# Refining a minibinder against 5-hydroxyisourate hydrolase

The target is 5-hydroxyisourate hydrolase from Bacillaceae.

Target sequence: MPALTTHILDLTHGQPAAGVAVEVFFFGSGAEKKKITQSVTNADGRVSEPLVSADEFKAGEYELLYHIGTYFGQKEMNSEGPPFLNRVSVRVSLSEAEAHYHIPLLISPWGYQVYRGS

Starting binder: NNLDERRRMERLIIRFLDAILETRDLEEIIEVLRDILDEMTKRQIKRYKRVFLDILEDFFDEEEVEEFEEVIEEFIQ

Predicted starting complex, target first:
């Protein structure tokens, strides 16, 4: 059973993005989503525990919600009003056939890159 | 100015990431890394070394990442 992990890098400051809140939601058979995990990235920009452990894994659709506006606000980047990118939503389909899922996110106040790690 | 410099560094990092996503060839990615590092000062390389290695760790094993780190260190010496 795969686990779900993430890693956030702050391209603007050239460092891991520590202290970013991440919420994870699971979509059941309907359109409704359930929040299943909430975490905060550590000093390395990673989560200390998997967002979804192998023991709790279910195949289906997930949403990772990254609170990057709050992060950049702490860095005093949002001095001229509300942040352009406040929350980044990444919706992925996860299956039991994979060994693991790792989702890196590269962030700046004006853009992001998301991809699946190896 | 600081904004222009940060935007340039961001573009270089994205170019590096794009190369990794297009190929798994270690030697090709090393060559891309060398080209990118040639566009940076030693101070910039020292500042962004952690970001380069963190990106590589998401795709390559520890021994492979050590090869990339050796390349980065050549530019810092």
């Amino acid at each position: 059973m795969p686990a779900l992990t993430t890693h956030i890098l702050d391209l603007t400051h050239g460092q891991p993005a520590a202290g970013v809140a991440v919420e994870v939601f699971f979509f059941g058979s309907g359109a409704e989503k359930k929040k299943i995990t909430q975490s905060v990235t550590n000093a390395d920009g990673r989560v200390s525990e998997p967002l979804v452990s192998a023991d709790e894994f279910k195949a289906g659709e997930y949403e990772l919600l990254y609170h990057i506006g709050t992060y950049f606000g702490q860095k005093e980047m949002n001095s001229e009003g509300p942040p352009f990118l406040n929350r980044v939503s990444v919706r992925v389909s996860l299956s039991e056939a994979e060994a693991h899922y790792h989702i890196p996110l590269l962030i700046s106040p004006w853009g992001y890159q998301v991809y699946r790690g190896s | 100015n600081n904004l222009d410099e940060r935007r340039r560094m961001e573009r270089l990092i994205i170019r590096f990431l794009d190369a990794i996503l297009e190929t798994r060839d270690l030697e090709e990615i090393i060559e891309v890394l060398r080209d990118i590092l040639d566009e940076m000062t030693k101070r910039q390389i020292k500042r962004y070394k952690r970001v380069f290695l963190d990106i590589l760790e998401d795709f390559f094993d520890e021994e492979e990442v050590e090869e990339f780190e050796e390349v980065i260190e050549e530019f810092i010496q």

Nothing here has been measured: every structure and every effect on binding is a prediction.

## 1. Y48H and D54Q

In binder helix 3, Y48 hydrogen-bonds to the backbone of target L11, while D54 rests against target H7 and L9. Compared with the starting design, our current lead, this mutant's predicted binding is equivalent, so neither replacement is kept. H48 loses the backbone bond but Q54 gains one to target H7, so the effects may cancel, or both may be small.

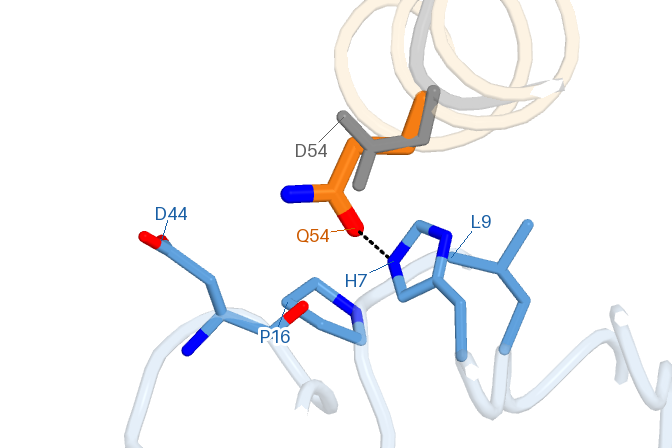
D54Q near target H7, L9, P16 and D44, with the old side chain gray, the new one orange and target residues blue. In every panel, a dashed line is a polar contact in that particular model; the text goes by what most predictions agree on, which may be fewer bonds.

## 2. R6E and L17E

In binder helix 1, R6 touches target T12, and L17 lies against target Q113 and Y115. If we make both glutamate, we see looser predicted binding and discard the pair. E6 still touches T12, and E17 hydrogen-bonds to Y115. Burying a charge at position 17 may cost more than that bond returns.

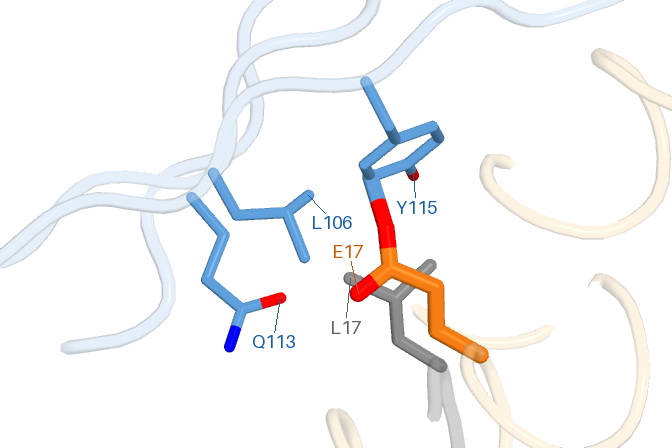
L17E beside target L106, Q113 and Y115.

## 3. D54S

This replacement shortens binder D54, which contacts target H7 and L9. The mutant is modelled as equivalent to the current lead, which stays. Serine reaches only L9, suggesting that neither the negative charge nor the H7 contact is essential.

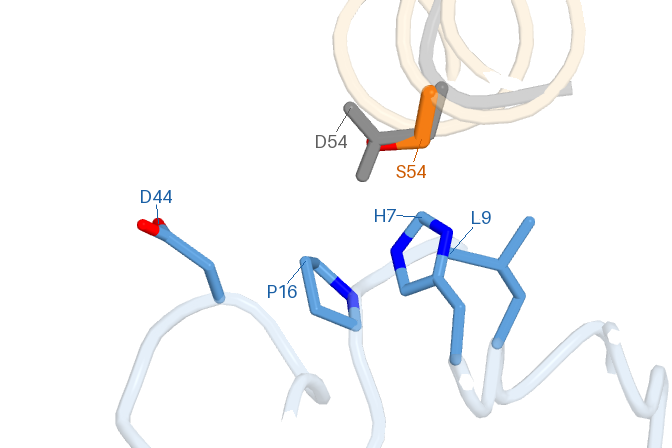
D54S with target H7, L9, P16 and D44.

## 4. I55W

Binder I55, in helix 3, nestles against target L9 and L106. Set against the current lead, the tryptophan mutant is predicted to bind worse and is dropped. The ring adds contacts with target P104 and Y115, but binder Y48 loses its backbone hydrogen bond. The extra bulk probably disturbs how the helix sits.

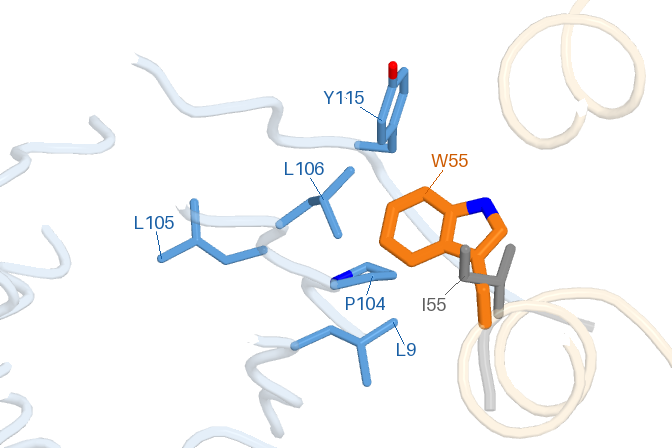
I55W among target L9, P104, L106 and Y115.

## 5. R50E and F59Y

In binder helix 3, R50 forms a salt bridge with target D44, and F59 leans on target Y115. Introducing both replacements loosens predicted binding, so neither stays. The salt bridge disappears, and Y59 contacts target G117 instead of Y115. Either change could contribute.

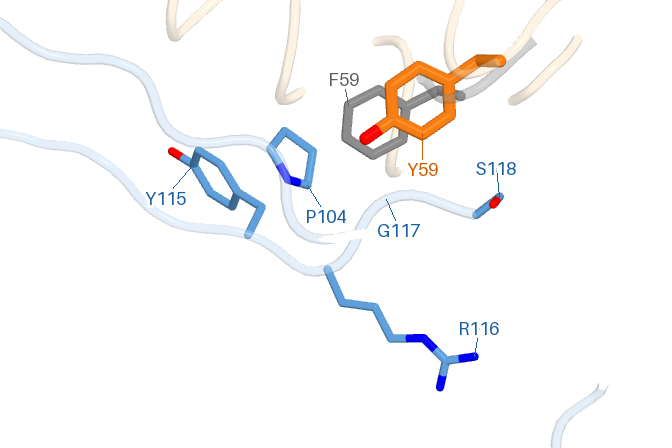
F59Y near target P104, Y115, G117 and S118.

## 6. T41V

Binder T41 sits in a loop and makes no lasting contact with the target. In the predictions, the mutant behaves much like the current lead, and it is not adopted. Valine also stays clear of the interface, which likely explains the indifference.

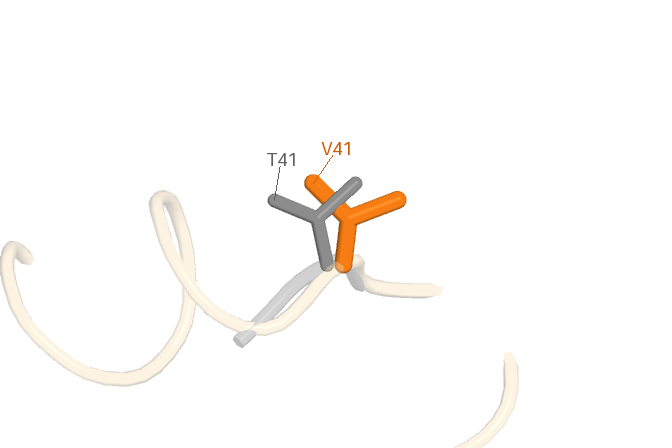
T41V, with no target residue close enough to show.

## 7. E10R

Binder E10, in helix 1, touches target L11 and hydrogen-bonds to target T12. Weighed against the current lead, this charge reversal gives equivalent computed binding and is set aside. R10 only grazes target L11, S108 and G111, so the glutamate's hydrogen bond probably brings little net benefit.

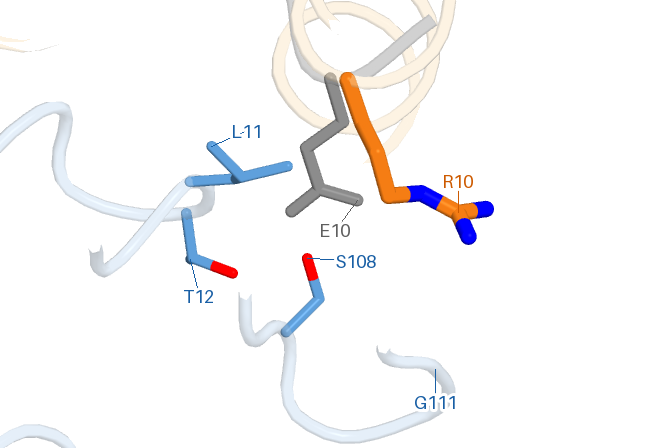
E10R beside target L11, T12, S108 and G111.

## 8. F59Y

Here binder F59, the neighbour of target Y115, changes alone. If we add the hydroxyl group, predicted binding weakens, so phenylalanine stays. The ring again trades Y115 for target G117, and binder I55 again loses target L106. The site seems to suit a nonpolar ring, and mutant 5's decline need not involve R50E.

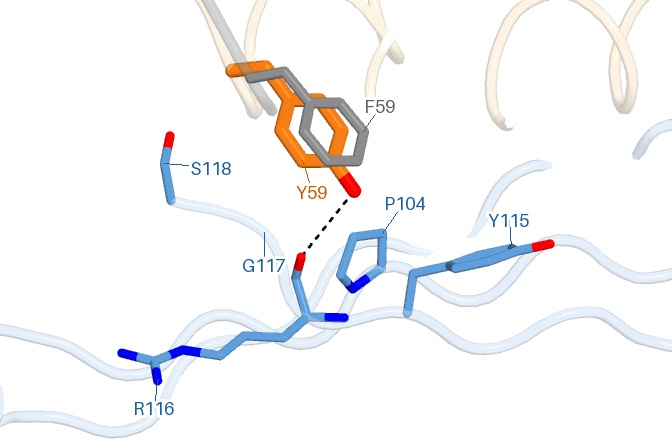
F59Y alongside target P104, Y115, G117 and S118.

## 9. L17V, Y48T and V51Y

Binder L17 contacts target Q113 and Y115, Y48 bonds to target L11's backbone, and V51 in helix 3 covers target G14 and Q15. The mutant is modelled as an equivalent binder, leaving the current lead unchanged. V17 keeps only Y115, T48 loses touch with the target, and Y51 additionally reaches target L9. The new tyrosine may compensate for the lost one.

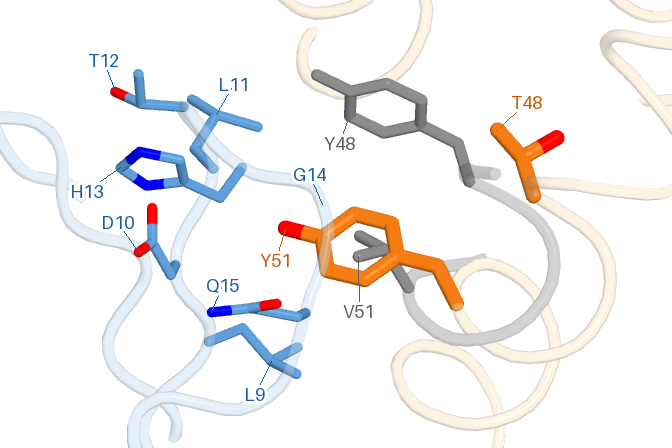
V51Y and Y48T along the target stretch from L9 to Q15.

## 10. L17E

Binder L17, which lies against target Q113 and Y115, is now the only residue replaced. Compared with the current lead, predicted binding is worse, so leucine remains. E17 touches target L106 and Y115 and hydrogen-bonds to Q113. As in mutant 2, a new bond apparently cannot repay the cost of stripping water from a carboxylate.

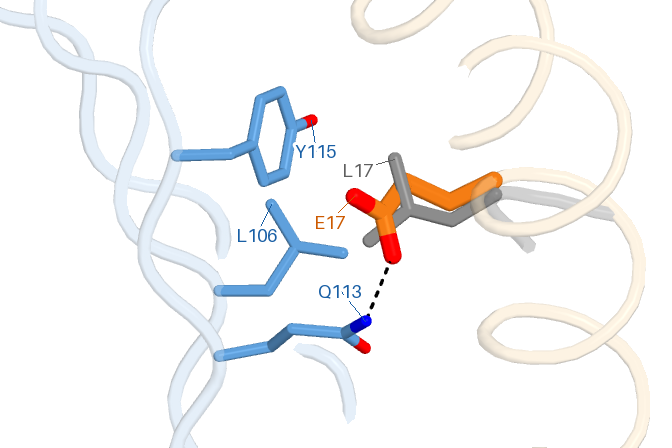
L17E facing target L106, Q113 and Y115.

## 11. R47Q, Y48H and D58E

In binder helix 3, R47 skims target T12 through G14, Y48 bonds to target L11, and D58 makes polar contacts with target H7, R46, H102 and S118. With all three replacements, predicted binding holds steady, and none is kept. E58 retains those polar partners and H48 still touches G14, so similar chemistry probably preserves the fit.

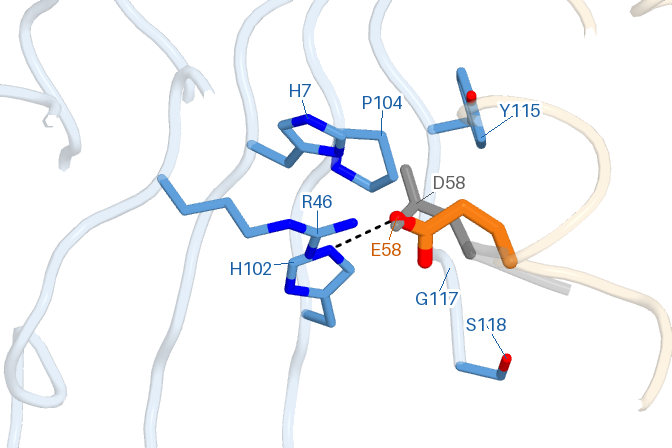
D58E among target H7, R46, H102, P104 and S118.

## 12. D54L

Binder D54, next to target H7 and L9, becomes hydrophobic. The modelled mutant binds about as well as the current lead, which stays. Leucine keeps both neighbours and adds target P16. Together with the serine and glutamine mutants, this points to a permissive position.

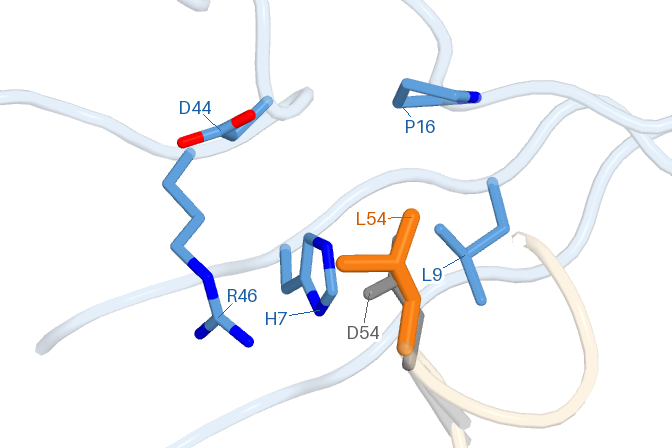
D54L near target H7, L9, P16, D44 and R46.

## 13. R6A

Binder R6, which touches target T12 from helix 1, is trimmed to alanine. Against the current lead, predicted binding is far better, and this mutant takes over. A6 still touches T12 and no new contact appears, so the contacts do not explain the gain. One possibility is that a long, charged side chain is costly to accommodate here.

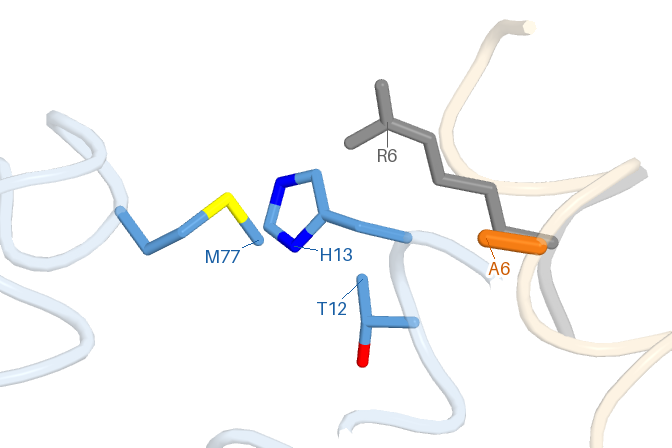
R6A with target T12, H13 and M77.

## 14. E10V and I13V

In the current lead's helix 1, E10 and I13 both touch target L11, and E10 now hydrogen-bonds to target S108. If we introduce both valines, we see tighter predicted binding and carry them forward. Both keep L11, and V10 also meets target W110. A nonpolar side chain plausibly suits this hydrophobic patch better than glutamate, though the two replacements cannot be credited separately.

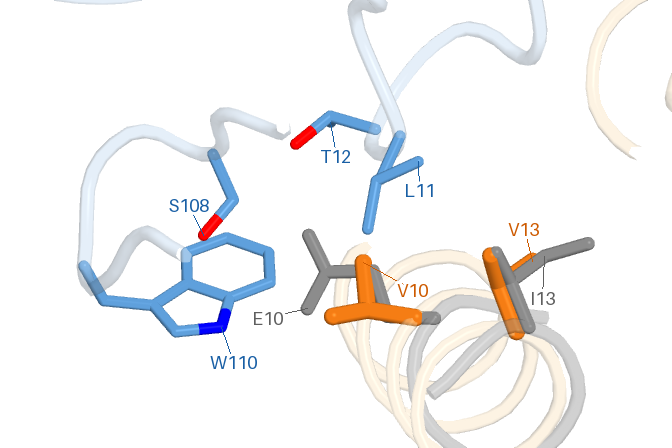
E10V and I13V beside target L11, T12, S108 and W110.

## 15. R47E and Y48L

Binder R47 now hydrogen-bonds to the target backbone at H13, and binder Y48 does so at L11 and T12. The mutant is modelled as a severely compromised binder and is rejected. Both new side chains merely brush the target. Losing the whole grip on this loop is a likely cause, with each replacement's share unknown.

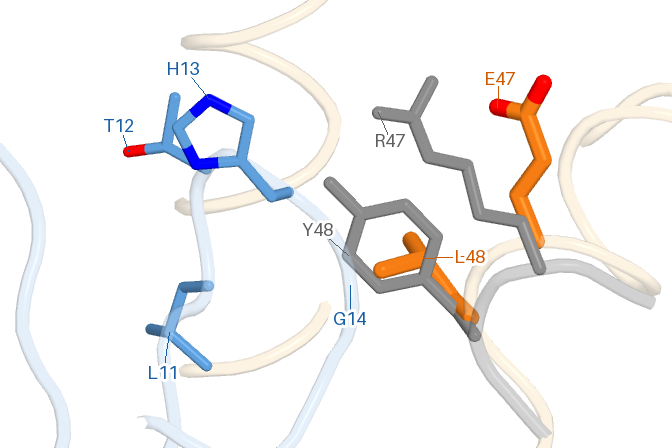
Y48L and R47E at target L11, T12, H13 and G14.

## 16. R7M, V10N and Y48R

In binder helix 1, R7 and V10 contact target W110, while Y48 holds the target loop from helix 3. Set against the current lead, predicted binding is far worse, so all three replacements are dropped. M7 keeps W110, N10 loses it, and R48 makes only glancing contact. Binder R47 also loses its backbone bond, so releasing the loop may again be part of the cost.

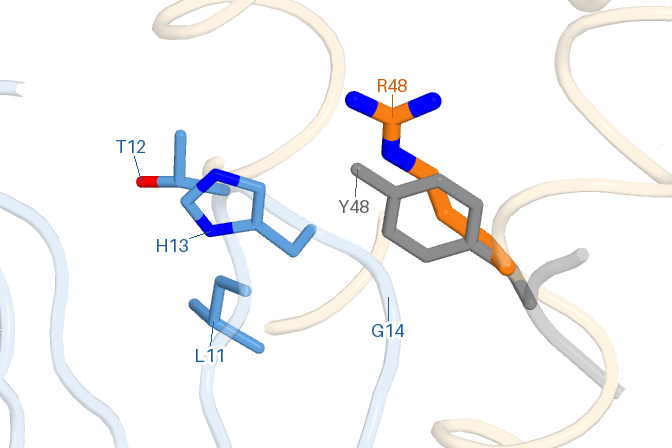
Y48R near target L11, T12, H13 and G14.

## 17. V10A

Binder V10 touches target L11 and W110. If we shrink it to alanine, predicted binding stays level, and valine is retained. A10 keeps only L11, but binder A6 picks up target T12 and W110, perhaps making up the difference.

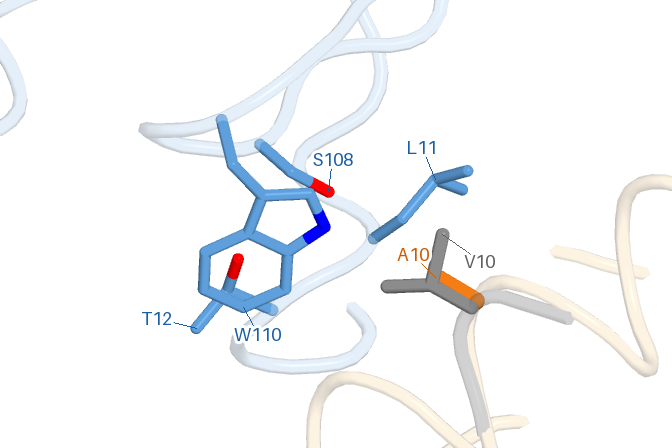
V10A with target L11, T12, S108 and W110.

## 18. D18N, D38R and R47Q

Binder D18 in helix 1 and D38 in helix 2 have no consistent target partners, while R47 bonds to the backbone of target H13. The mutant behaves as an improved binder in the predictions and becomes the current lead. Q47 keeps the bond, and N18 and R38 gain no partners, so the contacts leave the improvement unexplained. Reducing the binder's net negative charge may help against a target that is itself acidic overall.

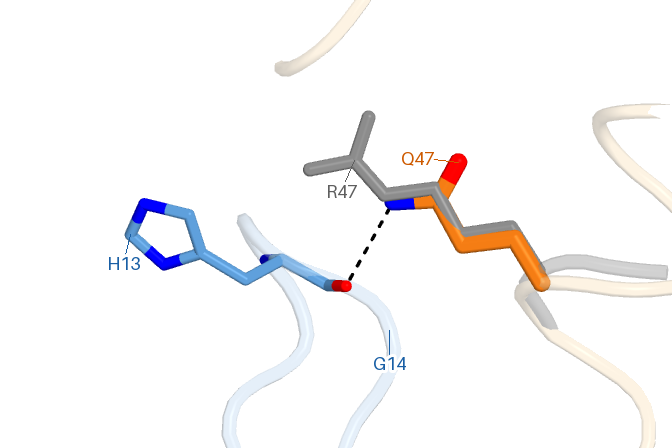
R47Q beside target H13 and G14.

## What this target wants from a binder

The best design carries R6A, E10V, I13V, D18N, D38R and R47Q, and is predicted to bind far better than the starting design.

Final binder: NNLDEARRMVRLVIRFLNAILETRDLEEIIEVLRDILREMTKRQIKQYKRVFLDILEDFFDEEEVEEFEEVIEEFIQ

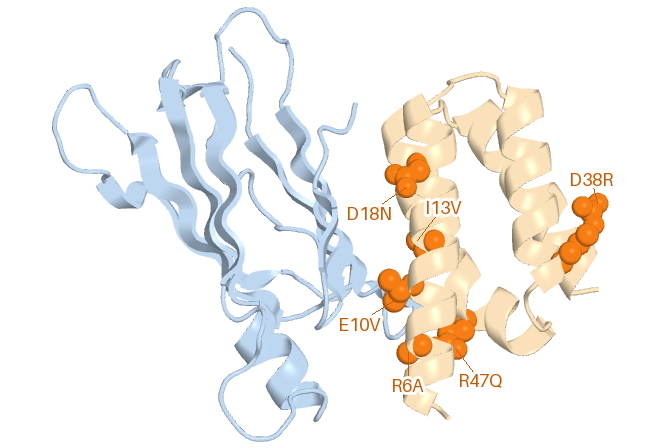
The final complex, with the target pale blue, the binder pale orange and side chains that differ from the start as orange spheres.

On binder helix 1, the predictions favor a largely nonpolar face. Alanine at position 6 is the clearest single gain. Compact hydrophobic residues at 10 and 13 join I14 around target L11, with valine or alanine acceptable at 10. Binder L3, R7 and V10 meet target W110, and leucine at 17 suits target Q113 and Y115.

On helix 3, they favor hydrogen bonds from Q47 and Y48 to the target backbone at L11 through H13, along with isoleucine at 55 and phenylalanine at 59. Binder R50 and E57 form salt bridges with target D44 and R46, though neither is tested alone. Position 54 accepts varied chemistry, and 58 appears to take either acidic residue.

The predictions disfavor glutamate at 17, tryptophan at 55 and tyrosine at 59. Histidine and threonine at 48 are tolerated in mutants of the starting design, but the largest predicted losses come from later combinations that break the backbone bonds of both 47 and 48.